Client: The target is a MarR family winged helix-turn-helix transcriptional regulator from Microbacterium, with this sequence: MNSDRRLEAILRVRDELTTVSRRGTARARQMTEVLTVIERALVNYIANNPGSRAIDIARFLGLNKSTVSRQLTSLHERGFVDVHVDPDDQRNRSLVLTEAGQRERARVDDGVFDAVVARVADWDDDEIARFADALTRFNNAEV

The starting minibinder is: MYYIDKKIKETKDPKEKKFLKYAKKRAKKGFKFYKSINGDDDEDEEEEQEFISKFVEENRLPIYEALFN

The predicted pose of the binder on its target:
């Protein structure tokens, strides 16, 4: 009987994660028509890892380098990403966000923040903290 | 003949032909950035043409809006 309860809880986690993922994708598309889901992932990585290269991003996201490079080129042409070239070594090229890229990232983040605020409006602070801790532990698991 | 050049030649709609010419020009400029972030200075005509085709297809709407709006 205890193993049945464990299995039922795991299945419910699977179903709830699927719902969160599907709803989050739909909301992101509604909140920003400027950046796709992949483009947002690129922008976030560059923001959190200044000086990164296209190969680093490809490795992190599990995408091939040519696909990442074309997406970065699109972001560059639209004014969201730039390259910083070391004047002493022109082969040292690192990716940075422009001011417009930083603003667009913040706008999407604000939309996600508002959605979370609305969904936990009736929760007490301890419930929110425990939920955040559980998600962090789940996301940091090595598999 | 490369795919994008064939499309430009065969397209009879003046607006679509104008778009394709503009899109090709934007993509060729973009290819320089693409190569620079990959650290590859070698120019490969086949690679450039594949890039142009995919870039124009993937970015049709924003390129179209930039040209006509």
């Amino acid at each position: 009987m205890n193993s049945d309860r464990r299995l039922e809880a795991i299945l419910r986690v699977r179903d709830e994660l699927t719902t969160v993922s599907r709803r989050g994708t739909a909301r992101a598309r509604q909140m920003t028509e400027v950046l796709t889901v992949i483009e947002r992932a690129l922008v976030n990585y560059i923001a959190n890892n200044p000086g990164s290269r296209a190969i680093d991003i490809a490795r992190f996201l599990g995408l091939n380098k040519s696909t990442v490079s074309r997406q970065l080129t699109s972001l560059h042409e639209r004014g969201f990403v730039d390259v910083h070239v070391d004047p002493d070594d022109q082969r040292n090229r690192s990716l940075v966000l422009t001011e417009a890229g930083q603003r667009e990232r913040a706008r999407v983040d604000d939309g996600v923040f508002d959605a979370v605020v609305a969904r936990v409006a009736d929760w007490d602070d301890d419930e929110i903290a425990r939920f955040a801790d559980a998600l962090t532990r789940f996301n940091n698991a090595e598999v | 003949m490369y795919y994008i050049d064939k499309k430009i030649k065969e397209t009879k709609d003046p607006k679509e032909k104008k778009f394709l010419k503009y899109a090709k020009k934007r993509a060729k400029k973009g290819f320089k950035f693409y190569k620079s972030i990959n650290g590859d200075d070698d120019e490969d005509e086949e690679e450039e043409q594949e890039f142009i085709s995919k870039f124009v297809e993937e970015n049709r709407l924003p390129i179209y809006e930039a040209l006509f709006n």

Consultant: All structures and binding effects here come from computational prediction, not from laboratory measurement.

Client: Does K54→P make this a better binder?

Consultant: No, it is predicted to be far worse. K54, in the binder's third helix, lies against target R70 despite their shared positive charge. With proline, no reliable bound arrangement emerges. Proline cannot donate a backbone hydrogen bond, so it probably disrupts the helix.

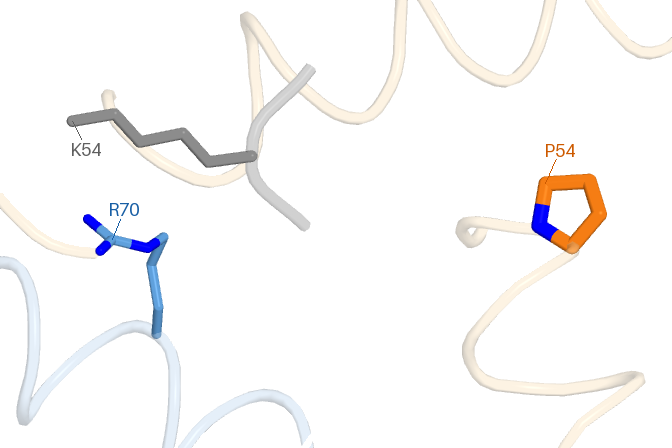
K54→P near target R70, with the variant overlaid on the earlier pose, the old side chain gray, the new one orange and target residues blue. Only one of the repeated predictions is pictured each time, with dashes for its possible hydrogen bonds; only those that persist from model to model count as bonds in the text.

Client: Does F33→H/Y34→S leave affinity intact?

Consultant: No, predicted affinity drops sharply. In the binder's second helix, F33 rests against target T73, H76 and V83, while Y34 covers target S69 and R70. The variant has no convincing placement. Lost hydrophobic surface is a plausible cause, but I cannot divide the blame between the substitutions.

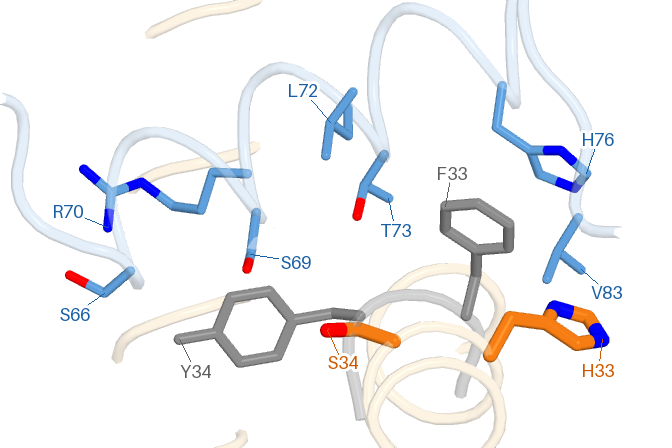
F33→H/Y34→S overlaid on the earlier pose, with target residues including S69, R70, T73, H76 and V83.

Client: With F33→N alone, does the binder still hold onto the target as well as before?

Consultant: No, it is expected to hold on far less well, and its position becomes uncertain. Asparagine is small and polar, a poor replacement for the ring against target T73, H76 and V83. That patch appears to need a large hydrophobic partner.

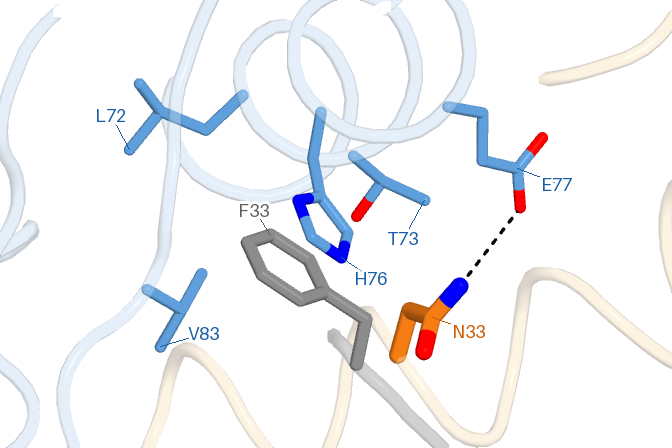
F33→N with target L72, T73, H76, E77 and V83.

Client: Could F51→M/E58→S weaken the interaction?

Consultant: Yes, the prediction is a large loss. In the binder's third helix, F51 sits against target R70 and T73, and E58 forms a salt bridge with R70. The variant gives up both ring and charge, and no dependable complex results. Either loss could be responsible, so the starting design remains the reference, the best so far.

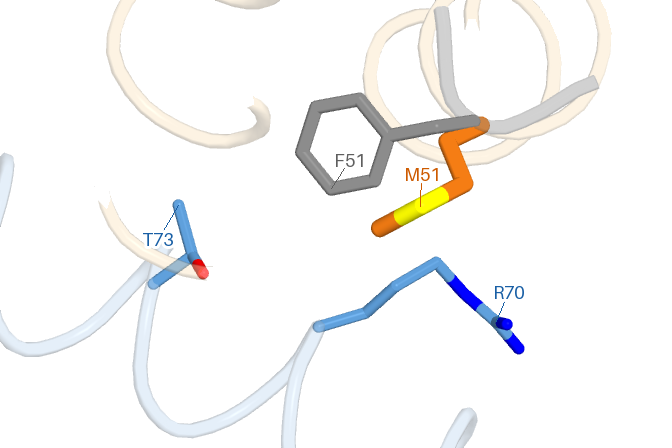
F51→M overlaid on the earlier pose, with target R70 and T73.

Client: Does F55→Y improve the binder?

Consultant: Yes, in the prediction it does. Tyrosine keeps phenylalanine's packing against target T73 and S74 and adds a hydrogen bond to target E77. Binder E58 also settles against target R70. The hydroxyl seems to supply a polar partner without sacrificing the ring's fit. This variant becomes the reference.

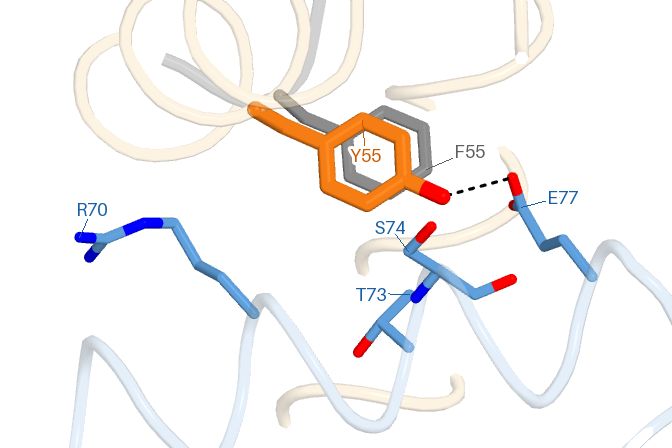
F55→Y with target R70, T73, S74 and E77.

Client: Does affinity survive R26→V?

Consultant: Yes, computed affinity is about the same. R26, in the binder's second helix, forms a salt bridge with target E77, which valine hardly reaches. That bridge appears dispensable, perhaps because exposed charges are already well satisfied by water. With no gain, the reference keeps R26.

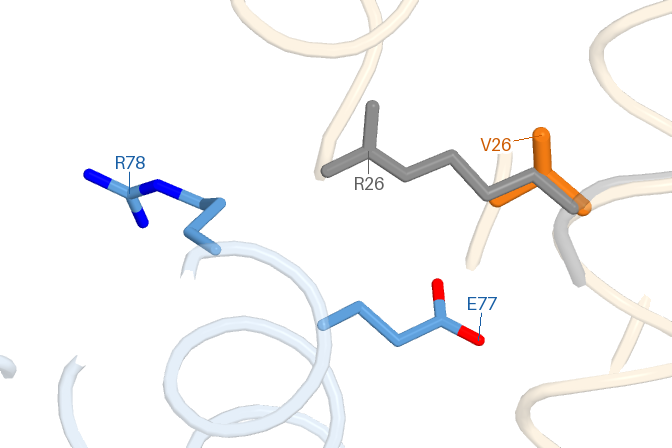
R26→V with target E77 and R78.

Client: Does the S36→L variant hold on as well as the reference?

Consultant: Yes, and it is predicted to hold on better. In the reference, this second-helix serine only grazes target R93. Leucine lies against target V83 and R93, both in strands, and its backbone hydrogen-bonds to R93. Binder I37 now reaches V83 too. A larger nonpolar side chain probably suits the valine and the arginine's hydrocarbon stem. L36 joins Y55 in the reference.

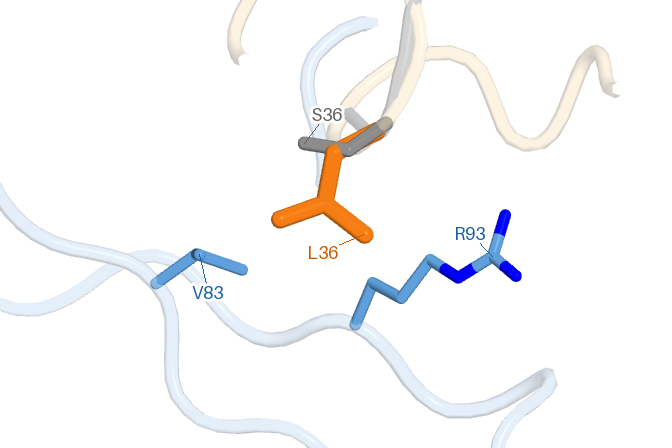
S36→L with target V83 and R93.

Client: Could Y34→Q loosen the complex?

Consultant: Yes, it likely weakens it greatly. Binder Y34 spreads across target S66, S69 and R70, whereas the glutamine variant cannot be placed with confidence. Glutamine can form hydrogen bonds but has no broad ring, which suggests that covering this stretch of target helix is what counts.

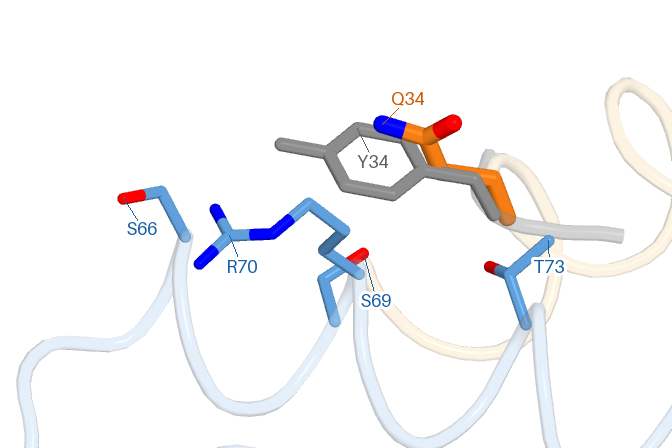
Y34→Q with target S66, S69, R70 and T73.

Client: Is the binder any better with E58→K?

Consultant: No, it is modelled as much worse. Binder E58 both touches target R70 and pairs with its charge, while lysine finds no lasting partner. Binder F51 and Y55 also lose target T73, and binder K54 loses R70, although Y55 engages target E77. Replacing attraction with repulsion beside R70 probably unsettles the third helix.

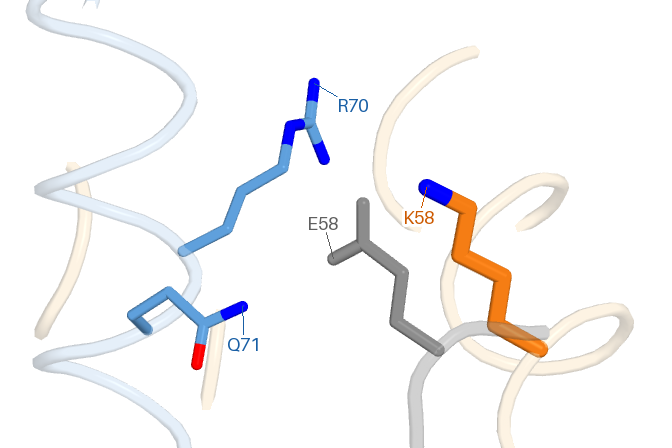
E58→K with target R70 and Q71.

Client: Is affinity preserved with Y55→D/Y64→F?

Consultant: No, it is predicted to fall steeply. Aspartate gives up the binder tyrosine's packing on target T73 and S74 and puts a negative charge near target E77. The second helix also loses contacts with target K65, R70 and V83, though binder F33 gains target L72. Binder position 64 makes no consistent target contact either way, so I suspect the aspartate, but this pair does not isolate it.

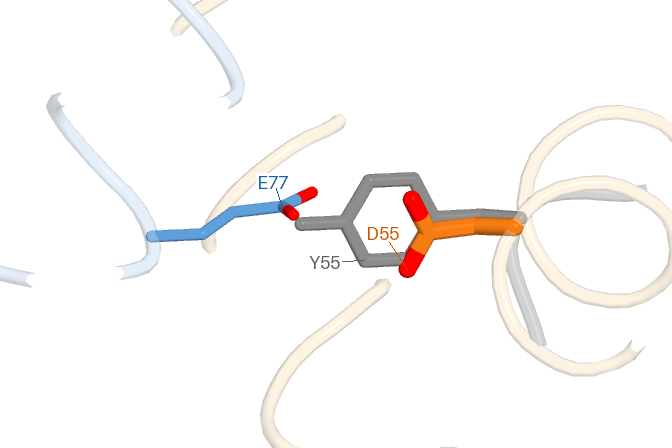
Y55→D near target E77, with the old binder overlaid on the new pose.

Client: Does the F33→W variant keep its grip?

Consultant: Yes, it is expected to hold about as well. Tryptophan retains target T73, H76 and V83 and extends to L72 and D82. Elsewhere, binder Y55 hydrogen-bonds to target E77, but binder F51 loses target T73 and binder E58 packs less against target R70. The site evidently accepts a larger aromatic, with gains and losses perhaps cancelling. F33 stays.

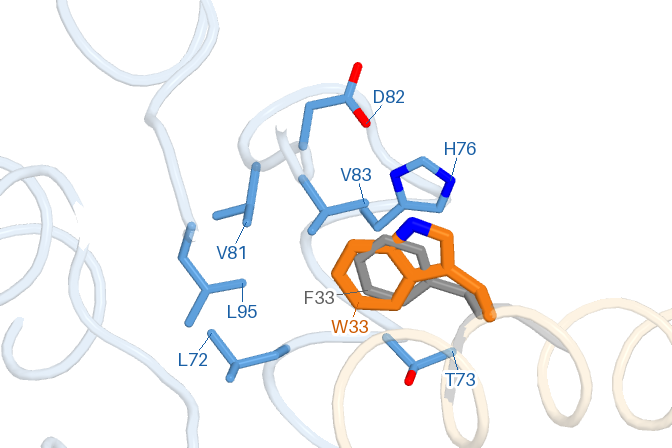
F33→W with target residues including L72, T73, H76, D82 and V83.

Client: Might L36→K weaken the interaction?

Consultant: Yes, it likely does. Lysine keeps the contact with target V83 and the backbone hydrogen bond to target R93, but loses leucine's packing against R93. Binder F51 also slips off target T73, while binder Y55 bonds to target E77. A positive side chain is plausibly a poor neighbour for arginine, so the reference keeps leucine.

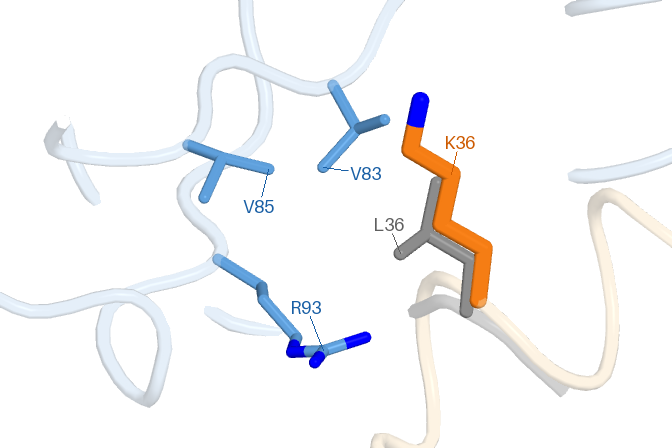
L36→K with target V83, V85 and R93.

Client: Does Y55→L/N59→Q make a better binder?

Consultant: No, a far worse one by prediction. At binder position 55, leucine abandons target T73 and S74 and merely brushes target R70. At 59, glutamine preserves asparagine's hydrogen bond to S74 and also packs against it. The missing ring is the likelier cause, though the two substitutions are not separated.

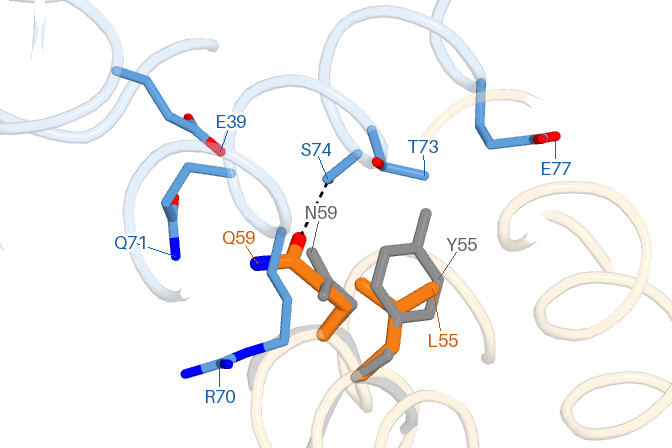
Y55→L/N59→Q with target residues including R70, T73, S74 and E77.

Client: Does N59→D leave affinity intact?

Consultant: No, computed affinity drops heavily. N59, in the binder's third helix, hydrogen-bonds to target S74, and with aspartate there is no trustworthy bound pose. The shape is similar, but the side chain gains a charge and can no longer donate a hydrogen bond. Either might matter, and the contacts do not say which.

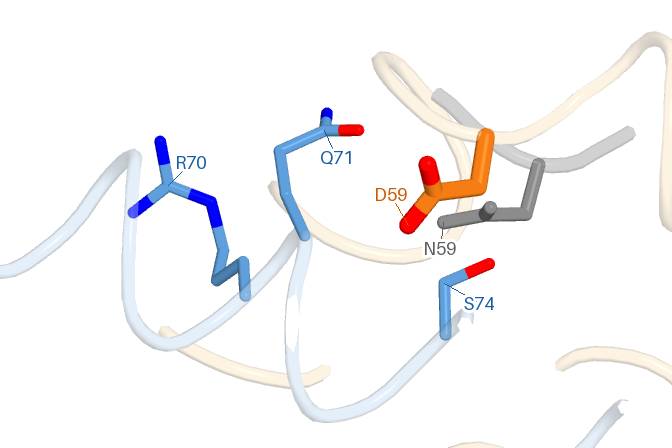
N59→D with target R70, Q71 and S74.

Client: Does the F51→L variant hold on as well as before?

Consultant: No, its predicted hold is much poorer. Binder F51 lies against target R70 and T73, and the leucine variant finds no secure placement. Hydrophobicity alone seems insufficient. A flat ring may fit better along the arginine, a reading consistent with the earlier methionine-containing variant.

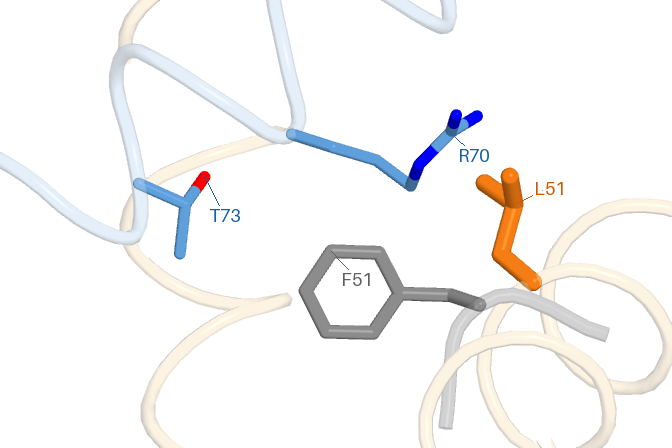
F51→L with target R70 and T73.

Client: Could K54→L/R60→Y weaken the interaction?

Consultant: Unlikely; the prediction says it should strengthen it. Leucine keeps binder K54's packing on target R70 without the like charge, and suits a helix as proline does not. Binder R60 has no stable target contact, whereas tyrosine rests on target E77 and hydrogen-bonds to it. Binder R26 and Y55 also close in on E77, with Y55 hydrogen-bonding, while binder E58 loses packing on R70 but keeps its salt bridge. Both substitutions look helpful, but neither can be credited alone. The pair enters the reference.

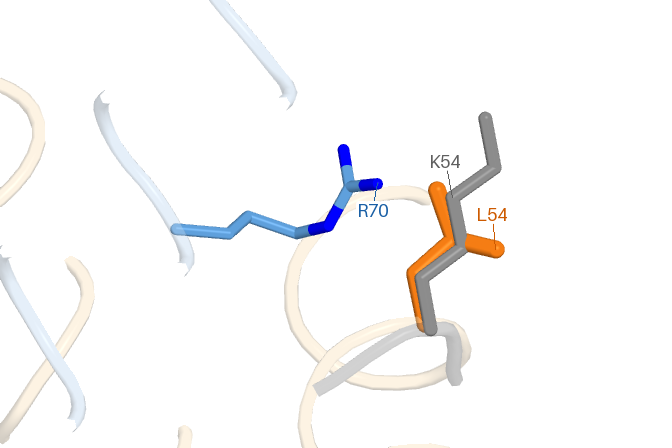
K54→L with target R70.

Client: Which design is best overall?

Consultant: The one carrying S36→L/K54→L/F55→Y/R60→Y. It is predicted to bind far better than the start, with a confidently modelled interface: MYYIDKKIKETKDPKEKKFLKYAKKRAKKGFKFYKLINGDDDEDEEEEQEFISLYVEENYLPIYEALFN

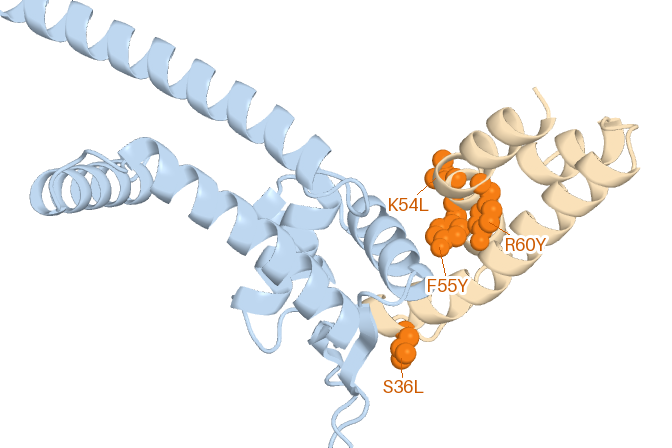
The whole final complex, with the target pale blue, the binder pale orange and side chains that differ from the start as orange spheres.

Client: What does this target want from a binder?

Consultant: The predictions favor aromatic rings from two binder helices against the target helix running through S69, R70, T73 and S74. That means phenylalanine or tryptophan at binder position 33, tyrosine at 34, phenylalanine at 51 and tyrosine at 55. The Y55 hydrogen bond to target E77 comes and goes between models, so its ring is the steadier feature.

Around that core, they favor leucine at binder position 36 against target V83 and R93, glutamate at 58 opposite target R70, and a neutral amide at 59 beside target S74. Leucine at 54 and tyrosine at 60 are supported as a pair. Binder I37, N38 and D41 also contact the target in the final model but are untested, while the R26 salt bridge appears optional.

They disfavor proline within the third helix, smaller or nonaromatic replacements for the core rings, and aspartate at binder position 59. Like charges are also best avoided: lysine at binder 36 or 58 near the target's arginines, and probably an acid at binder 55 near target E77.